User: Which surface of the target, a carrier domain-containing protein from Methylococcales, does this antibody Fv cover?
Target sequence: MDMNKFAKDLLQQALHLDTDITSFNSATPLLGNLAELDSIGVVNVITLIEEQLDCTIEDDEINAEVFETFGSLVNFIQSKQSGYS
Starting heavy and light chains: VH: DVQLQESGPSLVKPSQTLSLTCSVTGDSVANREWSWIRKFPGNRLEYMGFVSVEGEAHYNPSLKSRISITRDTSKNQYYLDLNSVTTEDTATYYCANQDFIYWGQGTLVTVSA VL: DIVLTQSPATLSVTPGNSVSLSCRASQSVKTNLHWYQQKSHESPRLLIKYATQSVSGIPSRFSGSGSGTDFTLSINSVETEDFGMYFCQQRLHDPITFGGGTKLEIK

The two are predicted to dock like this:
């Protein structure tokens, strides 16, 4: 599975982005550098991950490091997919 | 203002390679993911594949043995090569970005003896 | 491959009336379903993304609904510039696939 494509679709859908983010790479900063990713945006992203992967994300799994870069978000999603299956 | 324009031959003989160029203006070809789509007679659309920002190509499995998508950042272009064409490859070919907001005008390619 | 079945194949309408176009997926695409318009001699234009989300520059008379396998594009008070082909597209499952299209024409 192309986890980069999955994460980009997830961000676009959860945050209702109008901008093209196809250029994001593992180093692209997210939190603090993507205006739509505020406290409500974070909740929307987490909720959509839970829905898409049919998983539950506990509050203690959520921290600023998860949303630091696009790469850290991809790694987090991969960890939930591996544990799920 | 991103703009895309397809170019290449309008007629290709069976068994040859169909080669098309998409010229990009308004952004660097390295900054986005770029795709090829074709529309057959009868209005059926087929997604062919894309090239990523890292320069990796990803293909529709139905075409994987025959298709190549590449890019040249110095010319700000990306390309479609489709090998061993038959008359069934006659279609209008479009270039587009990978979220399908920007499209070229399309170019009709006829495969005929 | 995910098959998207659009109906009706052709829809004739008098300008000012409202219409609904159907797209049904062979398996769930969740909300990753998008709608395009293509007029004669033009490239496709994105109308609705992720089943229901508006697209900048698209008239508000276009709206989308549905999730899973059943999707609808609604055009409230059709205008003469709306005639042409309409396609749905799913991007959840590889490969990306399109529906067969609905032709919207003047009655």
């Amino acid at each position: 599975m192309d986890m980069n494509k999955f994460a980009k679709d997830l961000l676009q859908q959860a945050l209702h982005l109008d901008t093209d983010i196809t250029s994001f790479n593992s180093a692209t900063p997210l939190l603090g550098n993507l205006a739509e990713l505020d406290s409500i945006g974070v909740v929307n992203v987490i909720t959509l991950i839970e829905e898409q992967l049919d998983c539950t994300i506990e509050d203690d799994e959520i921290n600023a490091e998860v949303f630091e870069t696009f790469g850290s978000l991809v790694n987090f999603i991969q960890s939930k997919q591996s544990g799920y299956s | 203002d991103v703009q895309l324009q397809e170019s290449g031959p309008s007629l290709v003989k069976p068994s040859q390679t169909l080669s098309l160029t998409c010229s990009v203006t308004g952004d660097s070809v390295a900054n986005r993911e770029w795709s090829w789509i074709r529309k057959f007679p009868g209005n059926r659309l087929e997604y062919m594949g894309f090239v990523s920002v890292e320069g990796e190509a990803h293909y529709n499995p139905s075409l994987k043995s025959r298709i190549s998508i590449t890019r040249d950042t110095s010319k700000n272009q990306y390309y479609l090569d489709l090998n061993s064409v038959t008359t069934e490859d006659t279609a209008t070919y479009y270039c587009a970005n990978q979220d399908f907001i920007y499209w070229g005008q399309g170019t009709l390619v006829t495969v005929s003896a | 491959d995910i098959v998207l079945t659009q109906s009706p194949a052709t829809l004739s309408v008098t300008p000012g009336n409202s219409v609904s176009l159907s797209c049904r997926a062979s398996q769930s695409v969740k909300t990753n379903l998008h709608w395009y318009q293509q007029k004669s001699h033009e490239s496709p234009r994105l109308l609705i993304k992720y089943a229901t989300q508006s697209v900048s520059g698209i008239p508000s008379r276009f709206s989308g609904s549905g999730s899973g396998t059943d999707f609808t594009l609604s055009i409230n008070s059709v205008e003469t510039e709306d005639f042409g082909m309409y396609f749905c597209q799913q991007r959840l499952h590889d490969p990306i696939t399109f529906g067969g299209g609905t032709k919207l024409e003047i009655k």

Reply: The light chain lies along the target's first helix, including K5, D9, Q12 and Q13, and reaches H16 to D18 in the following loop and Q52 on another helix. The heavy chain covers the target's K8 and the stretch from D20 to S23. Numbering is sequential along each chain. All structures and outcomes here are computed predictions, not measurements.

User: The first trial is light T31D, in CDR-L1. If that were the only difference from the starting design, would binding remain the same?

Reply: No, it is predicted to decrease. Light T31 hydrogen-bonds to target Q13, and with aspartate the model finds no reliable placement for the antibody. A negative charge may be unwelcome beside a helix that carries target D9. The starting design remains the current lead.

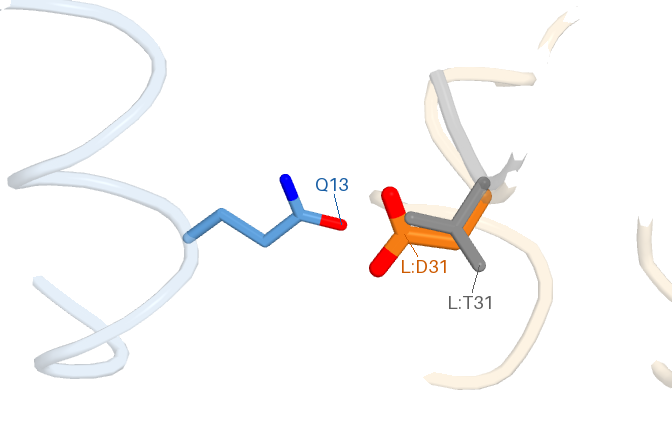
Light T31D beside target Q13, with the old side chain gray, the new one orange and target residues blue. These views use one predicted model apiece and draw its polar contacts as dashes; only those that persist from model to model count as bonds in the text.

User: What's the binding outcome of heavy R32Y in CDR-H1 with heavy V53L in CDR-H2?

Reply: A predicted reduction, so both are dropped. Heavy R32 forms a salt bridge with target D20, and heavy V53 rests against target S23. The variant's placement is uncertain. Tyrosine cannot supply that positive charge and leucine needs more room, so either could be responsible.

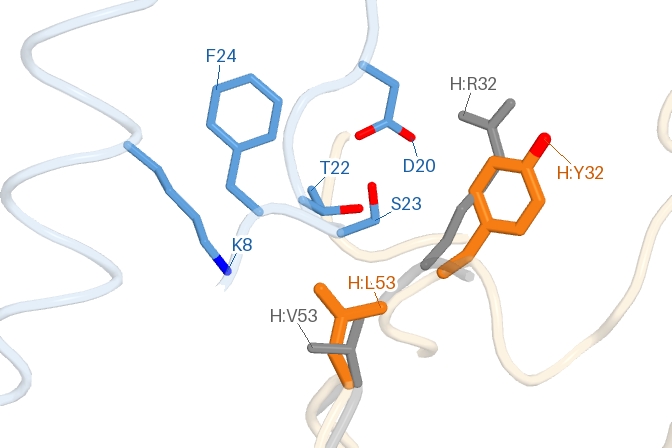
Heavy R32Y and V53L with target K8, D20, T22, S23 and F24.

User: What would you expect from a trial of heavy I101R, in CDR-H3?

Reply: Expect stronger binding, probably, and this becomes the current lead. Neither side chain holds a steady contact with the target, although nearby heavy D99 now settles against target D20. The contacts don't explain the gain; arginine might offset the negative charge gathered there.

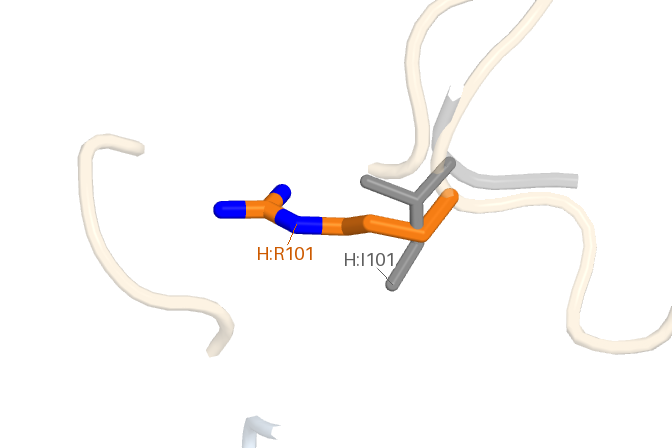
Heavy I101R, with no target residue close enough to draw.

User: Relative to the current lead, is a variant with light K30G in CDR-L1 and light V55M in CDR-L2 a tighter or a looser binder?

Reply: Far looser in the prediction, and it is set aside. Light K30 hydrogen-bonds to the backbone of target E51 and Q52 and pairs with target D54, while light V55 only grazes target D18. The variant has no dependable binding position. Removing the lysine's reach and charge is the likelier cause, though this trial doesn't isolate it.

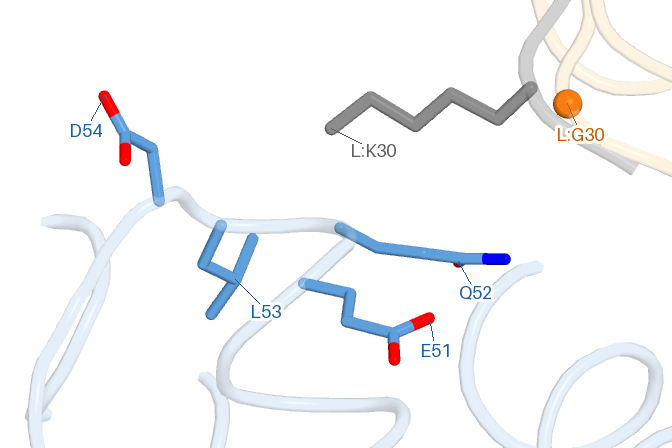
Light K30G with target E51, Q52, L53 and D54.

User: Can heavy Q98G, in CDR-H3, be regarded as beneficial for engaging the target?

Reply: No, here it is predicted to be inconsequential, and the current lead stays. The glutamine only brushes target T22, whereas glycine hydrogen-bonds through its backbone to target K5. Heavy E33 gains a salt bridge to that lysine, but light K30 loses its bond to the target Q52 backbone. These changes may cancel.

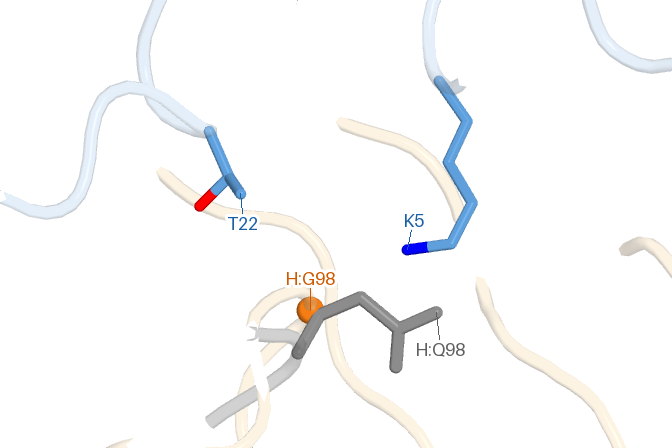
Heavy Q98G with target K5 and T22.

User: Would you expect light S54H in CDR-L2 with light D94Y in CDR-L3 to destabilise the complex?

Reply: Yes, it is predicted to be greatly destabilised, so neither is kept. Light S54 skims target D18, light D94 skims target K5, and the variant cannot be placed with confidence. Such faint contacts hardly explain the loss. Both rings add bulk, and tyrosine removes a negative charge near a target lysine, which may matter.

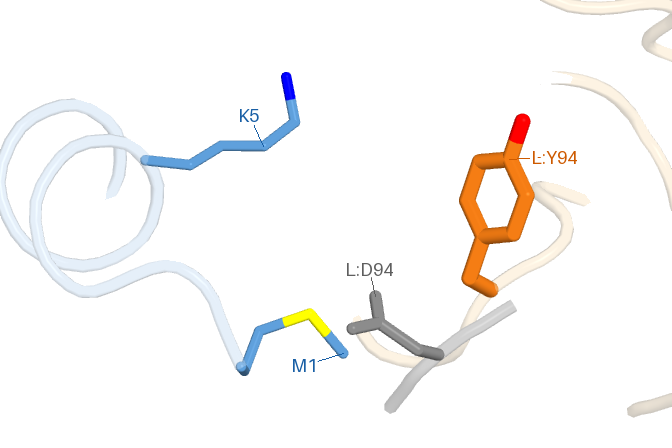
Light D94Y with target M1 and K5.

User: If heavy D99G, in CDR-H3, were the only difference from the current lead, would binding remain the same?

Reply: No, it is predicted to fall sharply, and the aspartate stays. Heavy D99 sits against target D20, so removing it might seem to relieve repulsion. Yet with glycine no convincing complex emerges. Perhaps the aspartate supports the loop's shape, or glycine makes the loop too flexible.

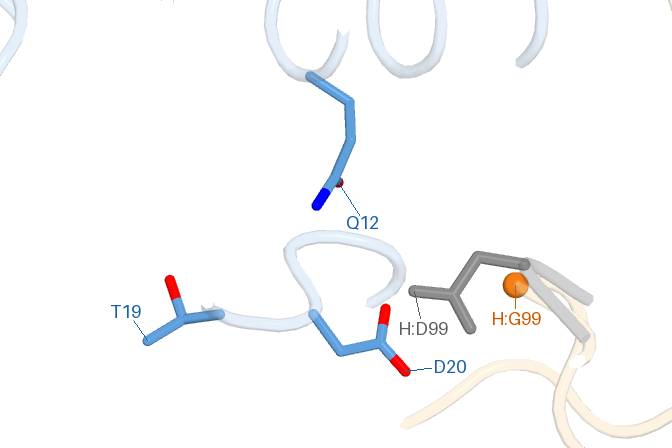
Heavy D99G with target Q12, T19 and D20.

User: What's the outcome of light T31S in CDR-L1 with light I96V in CDR-L3?

Reply: No meaningful shift in predicted binding, so the current lead is unchanged. Threonine's hydrogen bond to target Q13 fades to a glancing contact with serine, and neither residue at light 96 steadily meets the target. That bond therefore looks dispensable, which suggests the earlier aspartate suffered from its charge or shape.

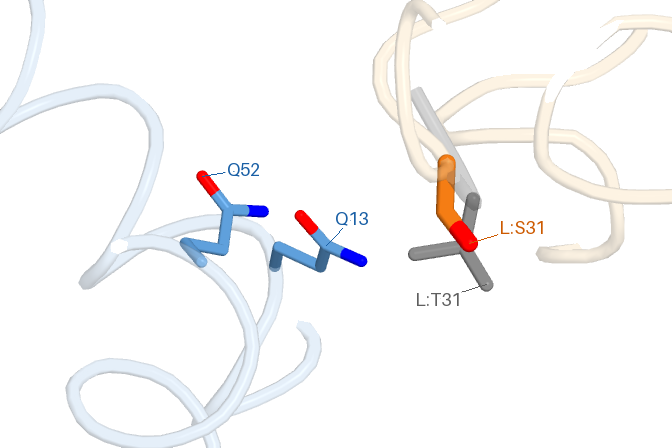
Light T31S with target Q13 and Q52.

User: What would you expect if heavy E33D in CDR-H1 and light Y50F in CDR-L2 were applied together?

Reply: Expect stronger binding, probably, and both enter the current lead. The shorter acid at heavy 33 keeps the salt bridge to target K8 and the contact with target T22. Phenylalanine gives up tyrosine's hydrogen bonds to target D9 but still lies across D9, Q12 and Q13.

Elsewhere, light R91 gains a salt bridge to target D9, light D94 gains one to target K5, and light L92 meets target F6, while light K30 loses its bond to the target Q52 backbone. Removing the hydroxyl may free target D9 for the arginine, but neither substitution can be credited alone.

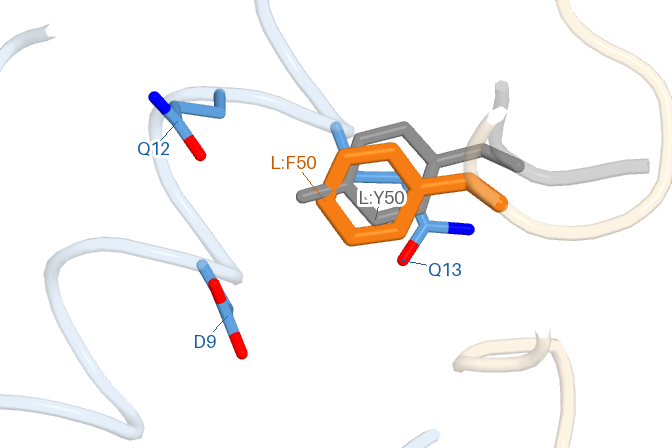
Light Y50F with target D9, Q12 and Q13.

User: With light T31A in CDR-L1 and light F50P in CDR-L2, is the variant tighter or looser than the current lead?

Reply: Much looser, by prediction, so both are discarded. Alanine cannot hydrogen-bond to target Q13 as light T31 does, and proline takes away the aromatic face covering the target helix while constraining the loop. The variant's position is unresolved. Since the Q13 bond seemed dispensable, proline is the stronger suspect.

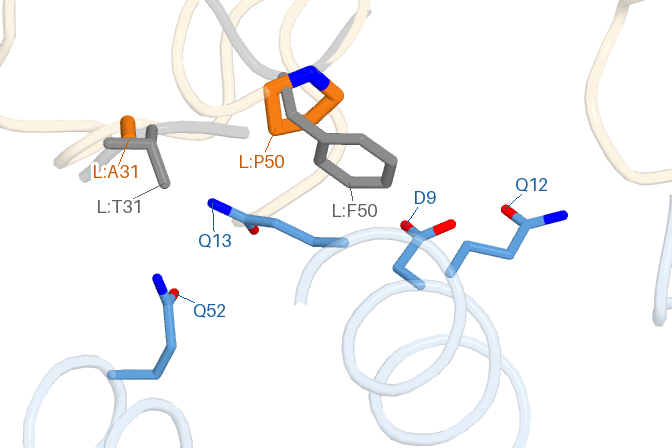
Light T31A and F50P with target D9, Q12, Q13 and Q52.

User: Can heavy E54K in CDR-H2 with light F50L in CDR-L2 be regarded as beneficial?

Reply: No, the pair is predicted to be highly detrimental and is left behind. Heavy E54 lies at the fringe of target N25 and S26, and light F50 covers target D9, Q12 and Q13. No trustworthy arrangement appears for the variant. Either the charge reversal or the loss of the flat ring could account for it.

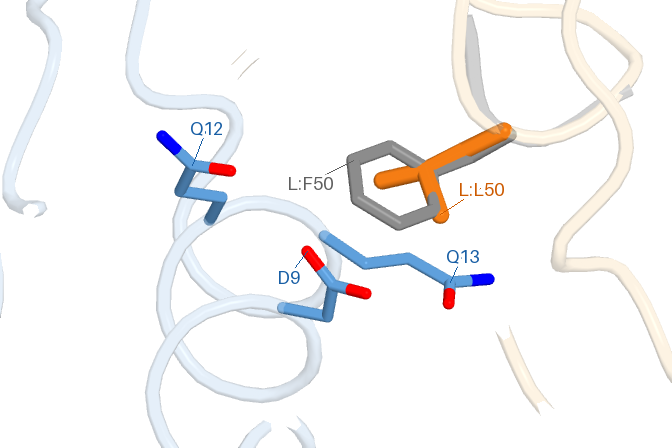
Light F50L with target D9, Q12 and Q13.

User: Would you expect light K49N in the framework with light Q53Y in CDR-L2 to destabilise the complex?

Reply: Yes, the predicted destabilisation is large, and the current lead stands. Light K49 hydrogen-bonds to the backbone of target L17, and light Q53 bonds to target H16 and the Q13 backbone. The model cannot settle on a placement afterwards. Asparagine may be too short and tyrosine too bulky for those bonds at the helix end.

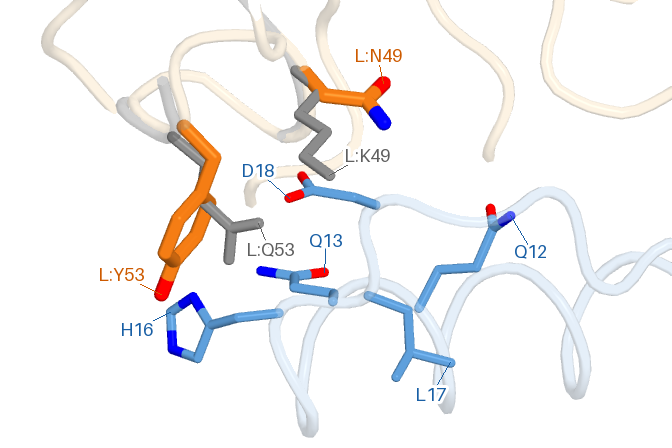
Light K49N and Q53Y with target Q12, Q13, H16, L17 and D18.

User: If heavy E54Y, in CDR-H2, were the only difference, would binding remain the same?

Reply: No, a large decrease is predicted, so glutamate stays. Its marginal contact with target N25 and S26 doesn't explain why the tyrosine variant lacks a reliable fit. Both replacements tried here remove a negative charge, which may be what counts. This also means light F50L need not have caused the earlier loss.

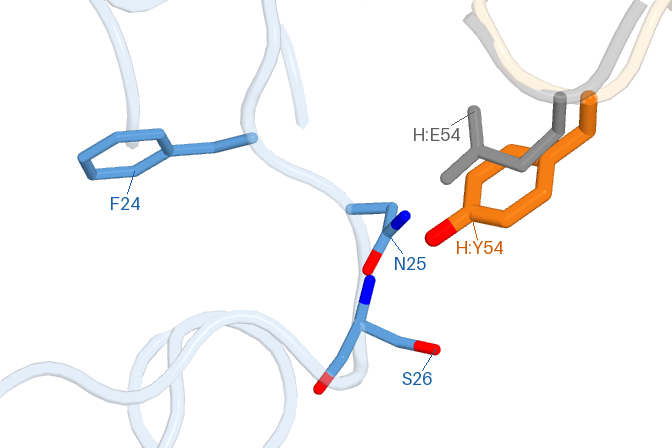
Heavy E54Y with target F24, N25 and S26.

User: What's the binding outcome of heavy Q98G in CDR-H3 combined with light L92F in CDR-L3?

Reply: A large predicted improvement, making this the current lead. Leucine at light 92 touches target F6, while phenylalanine reaches both F6 and Q52. Heavy 98 goes from grazing target K5 and T22 to grazing only T22. Heavy D33 gains a backbone-to-backbone hydrogen bond with target T22, and heavy E54 closes against target N25.

The larger ring plausibly fills the space between the target helices. Heavy Q98G alone made little difference, which points toward light L92F, but that was on an earlier lead and the substitutions may cooperate.

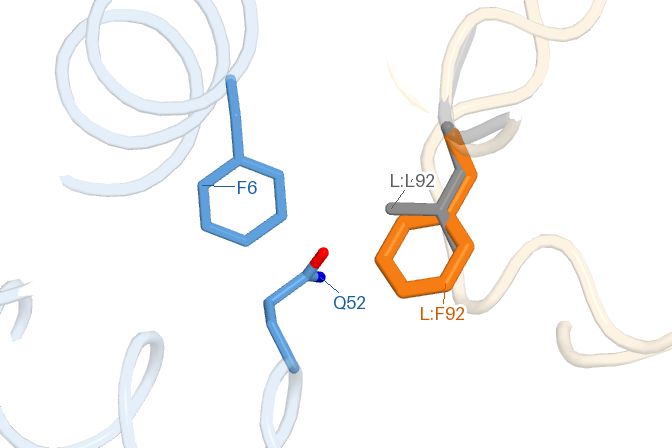
Light L92F with target F6 and Q52.

User: What would you expect from light H93Y, in CDR-L3?

Reply: Expect roughly unchanged binding, so it is not adopted. Neither histidine nor tyrosine makes a lasting contact with the target, which probably leaves room for either ring.

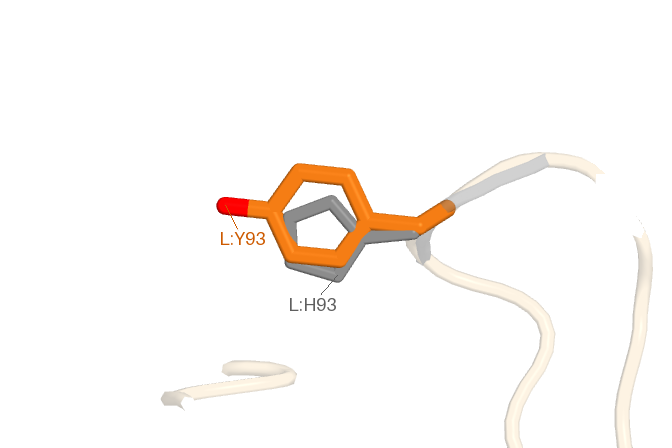
Light H93Y, with no target residue near enough to draw.

User: Is a variant with heavy S52A in CDR-H2 plus light H93Y tighter or looser than the current lead?

Reply: Neither; predicted affinity is about the same, and the current lead is retained. Both positions lack steady target contacts before and after, so the serine's hydroxyl appears to contribute little.

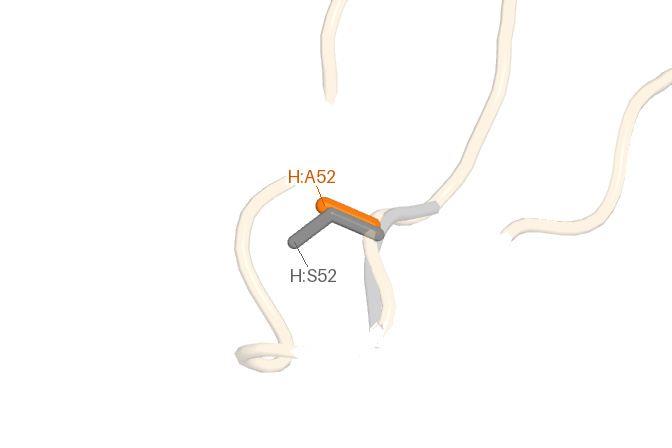
Heavy S52A, with no target residue close enough to show.

User: Which design is best overall?

Reply: The one carrying heavy E33D, Q98G and I101R with light Y50F and L92F. It is predicted to bind far better than the start, with a confidently modelled interface.
Final sequences: VH: DVQLQESGPSLVKPSQTLSLTCSVTGDSVANRDWSWIRKFPGNRLEYMGFVSVEGEAHYNPSLKSRISITRDTSKNQYYLDLNSVTTEDTATYYCANGDFRYWGQGTLVTVSA VL: DIVLTQSPATLSVTPGNSVSLSCRASQSVKTNLHWYQQKSHESPRLLIKFATQSVSGIPSRFSGSGSGTDFTLSINSVETEDFGMYFCQQRFHDPITFGGGTKLEIK

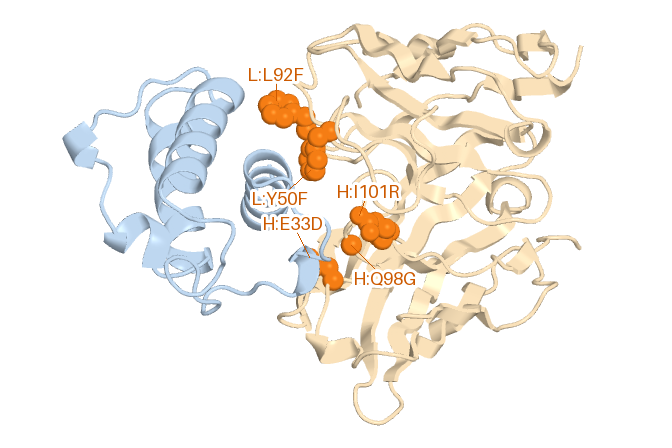
The whole final complex, with the target pale blue, the binder pale orange and side chains that differ from the start as orange spheres.

User: What does this target want from a binder?

Reply: The predictions favor aromatic rings on the target's helices, with light F50 over D9, Q12 and Q13 and light F92 against F6 and Q52. Around them they favor complementary charges: light K30, K49 and R91 and heavy R32 face target D54, D18, D9 and D20 respectively, while heavy D33 and light D94 face target K8 and K5.

Polar side chains complete the modelled interface. Light Q53 bonds to target H16, light N32 to target D9 and heavy N97 to target D20. In the final design, heavy R101 also reaches the target D18 backbone and heavy D99 bonds to target Q12. Light 31 appears to suit a small, uncharged hydroxyl side chain.

The predictions argue against aspartate at light 31, glycine at heavy 99 and tyrosine at heavy 54, each tried alone. Paired trials also caution against removing the charges at light 30, 49 and 94 or heavy 32, or the ring at light 50. Light 93 and 96 and heavy 52 seem tolerant of modest substitutions, but a faint contact is no guarantee that a position is free to change.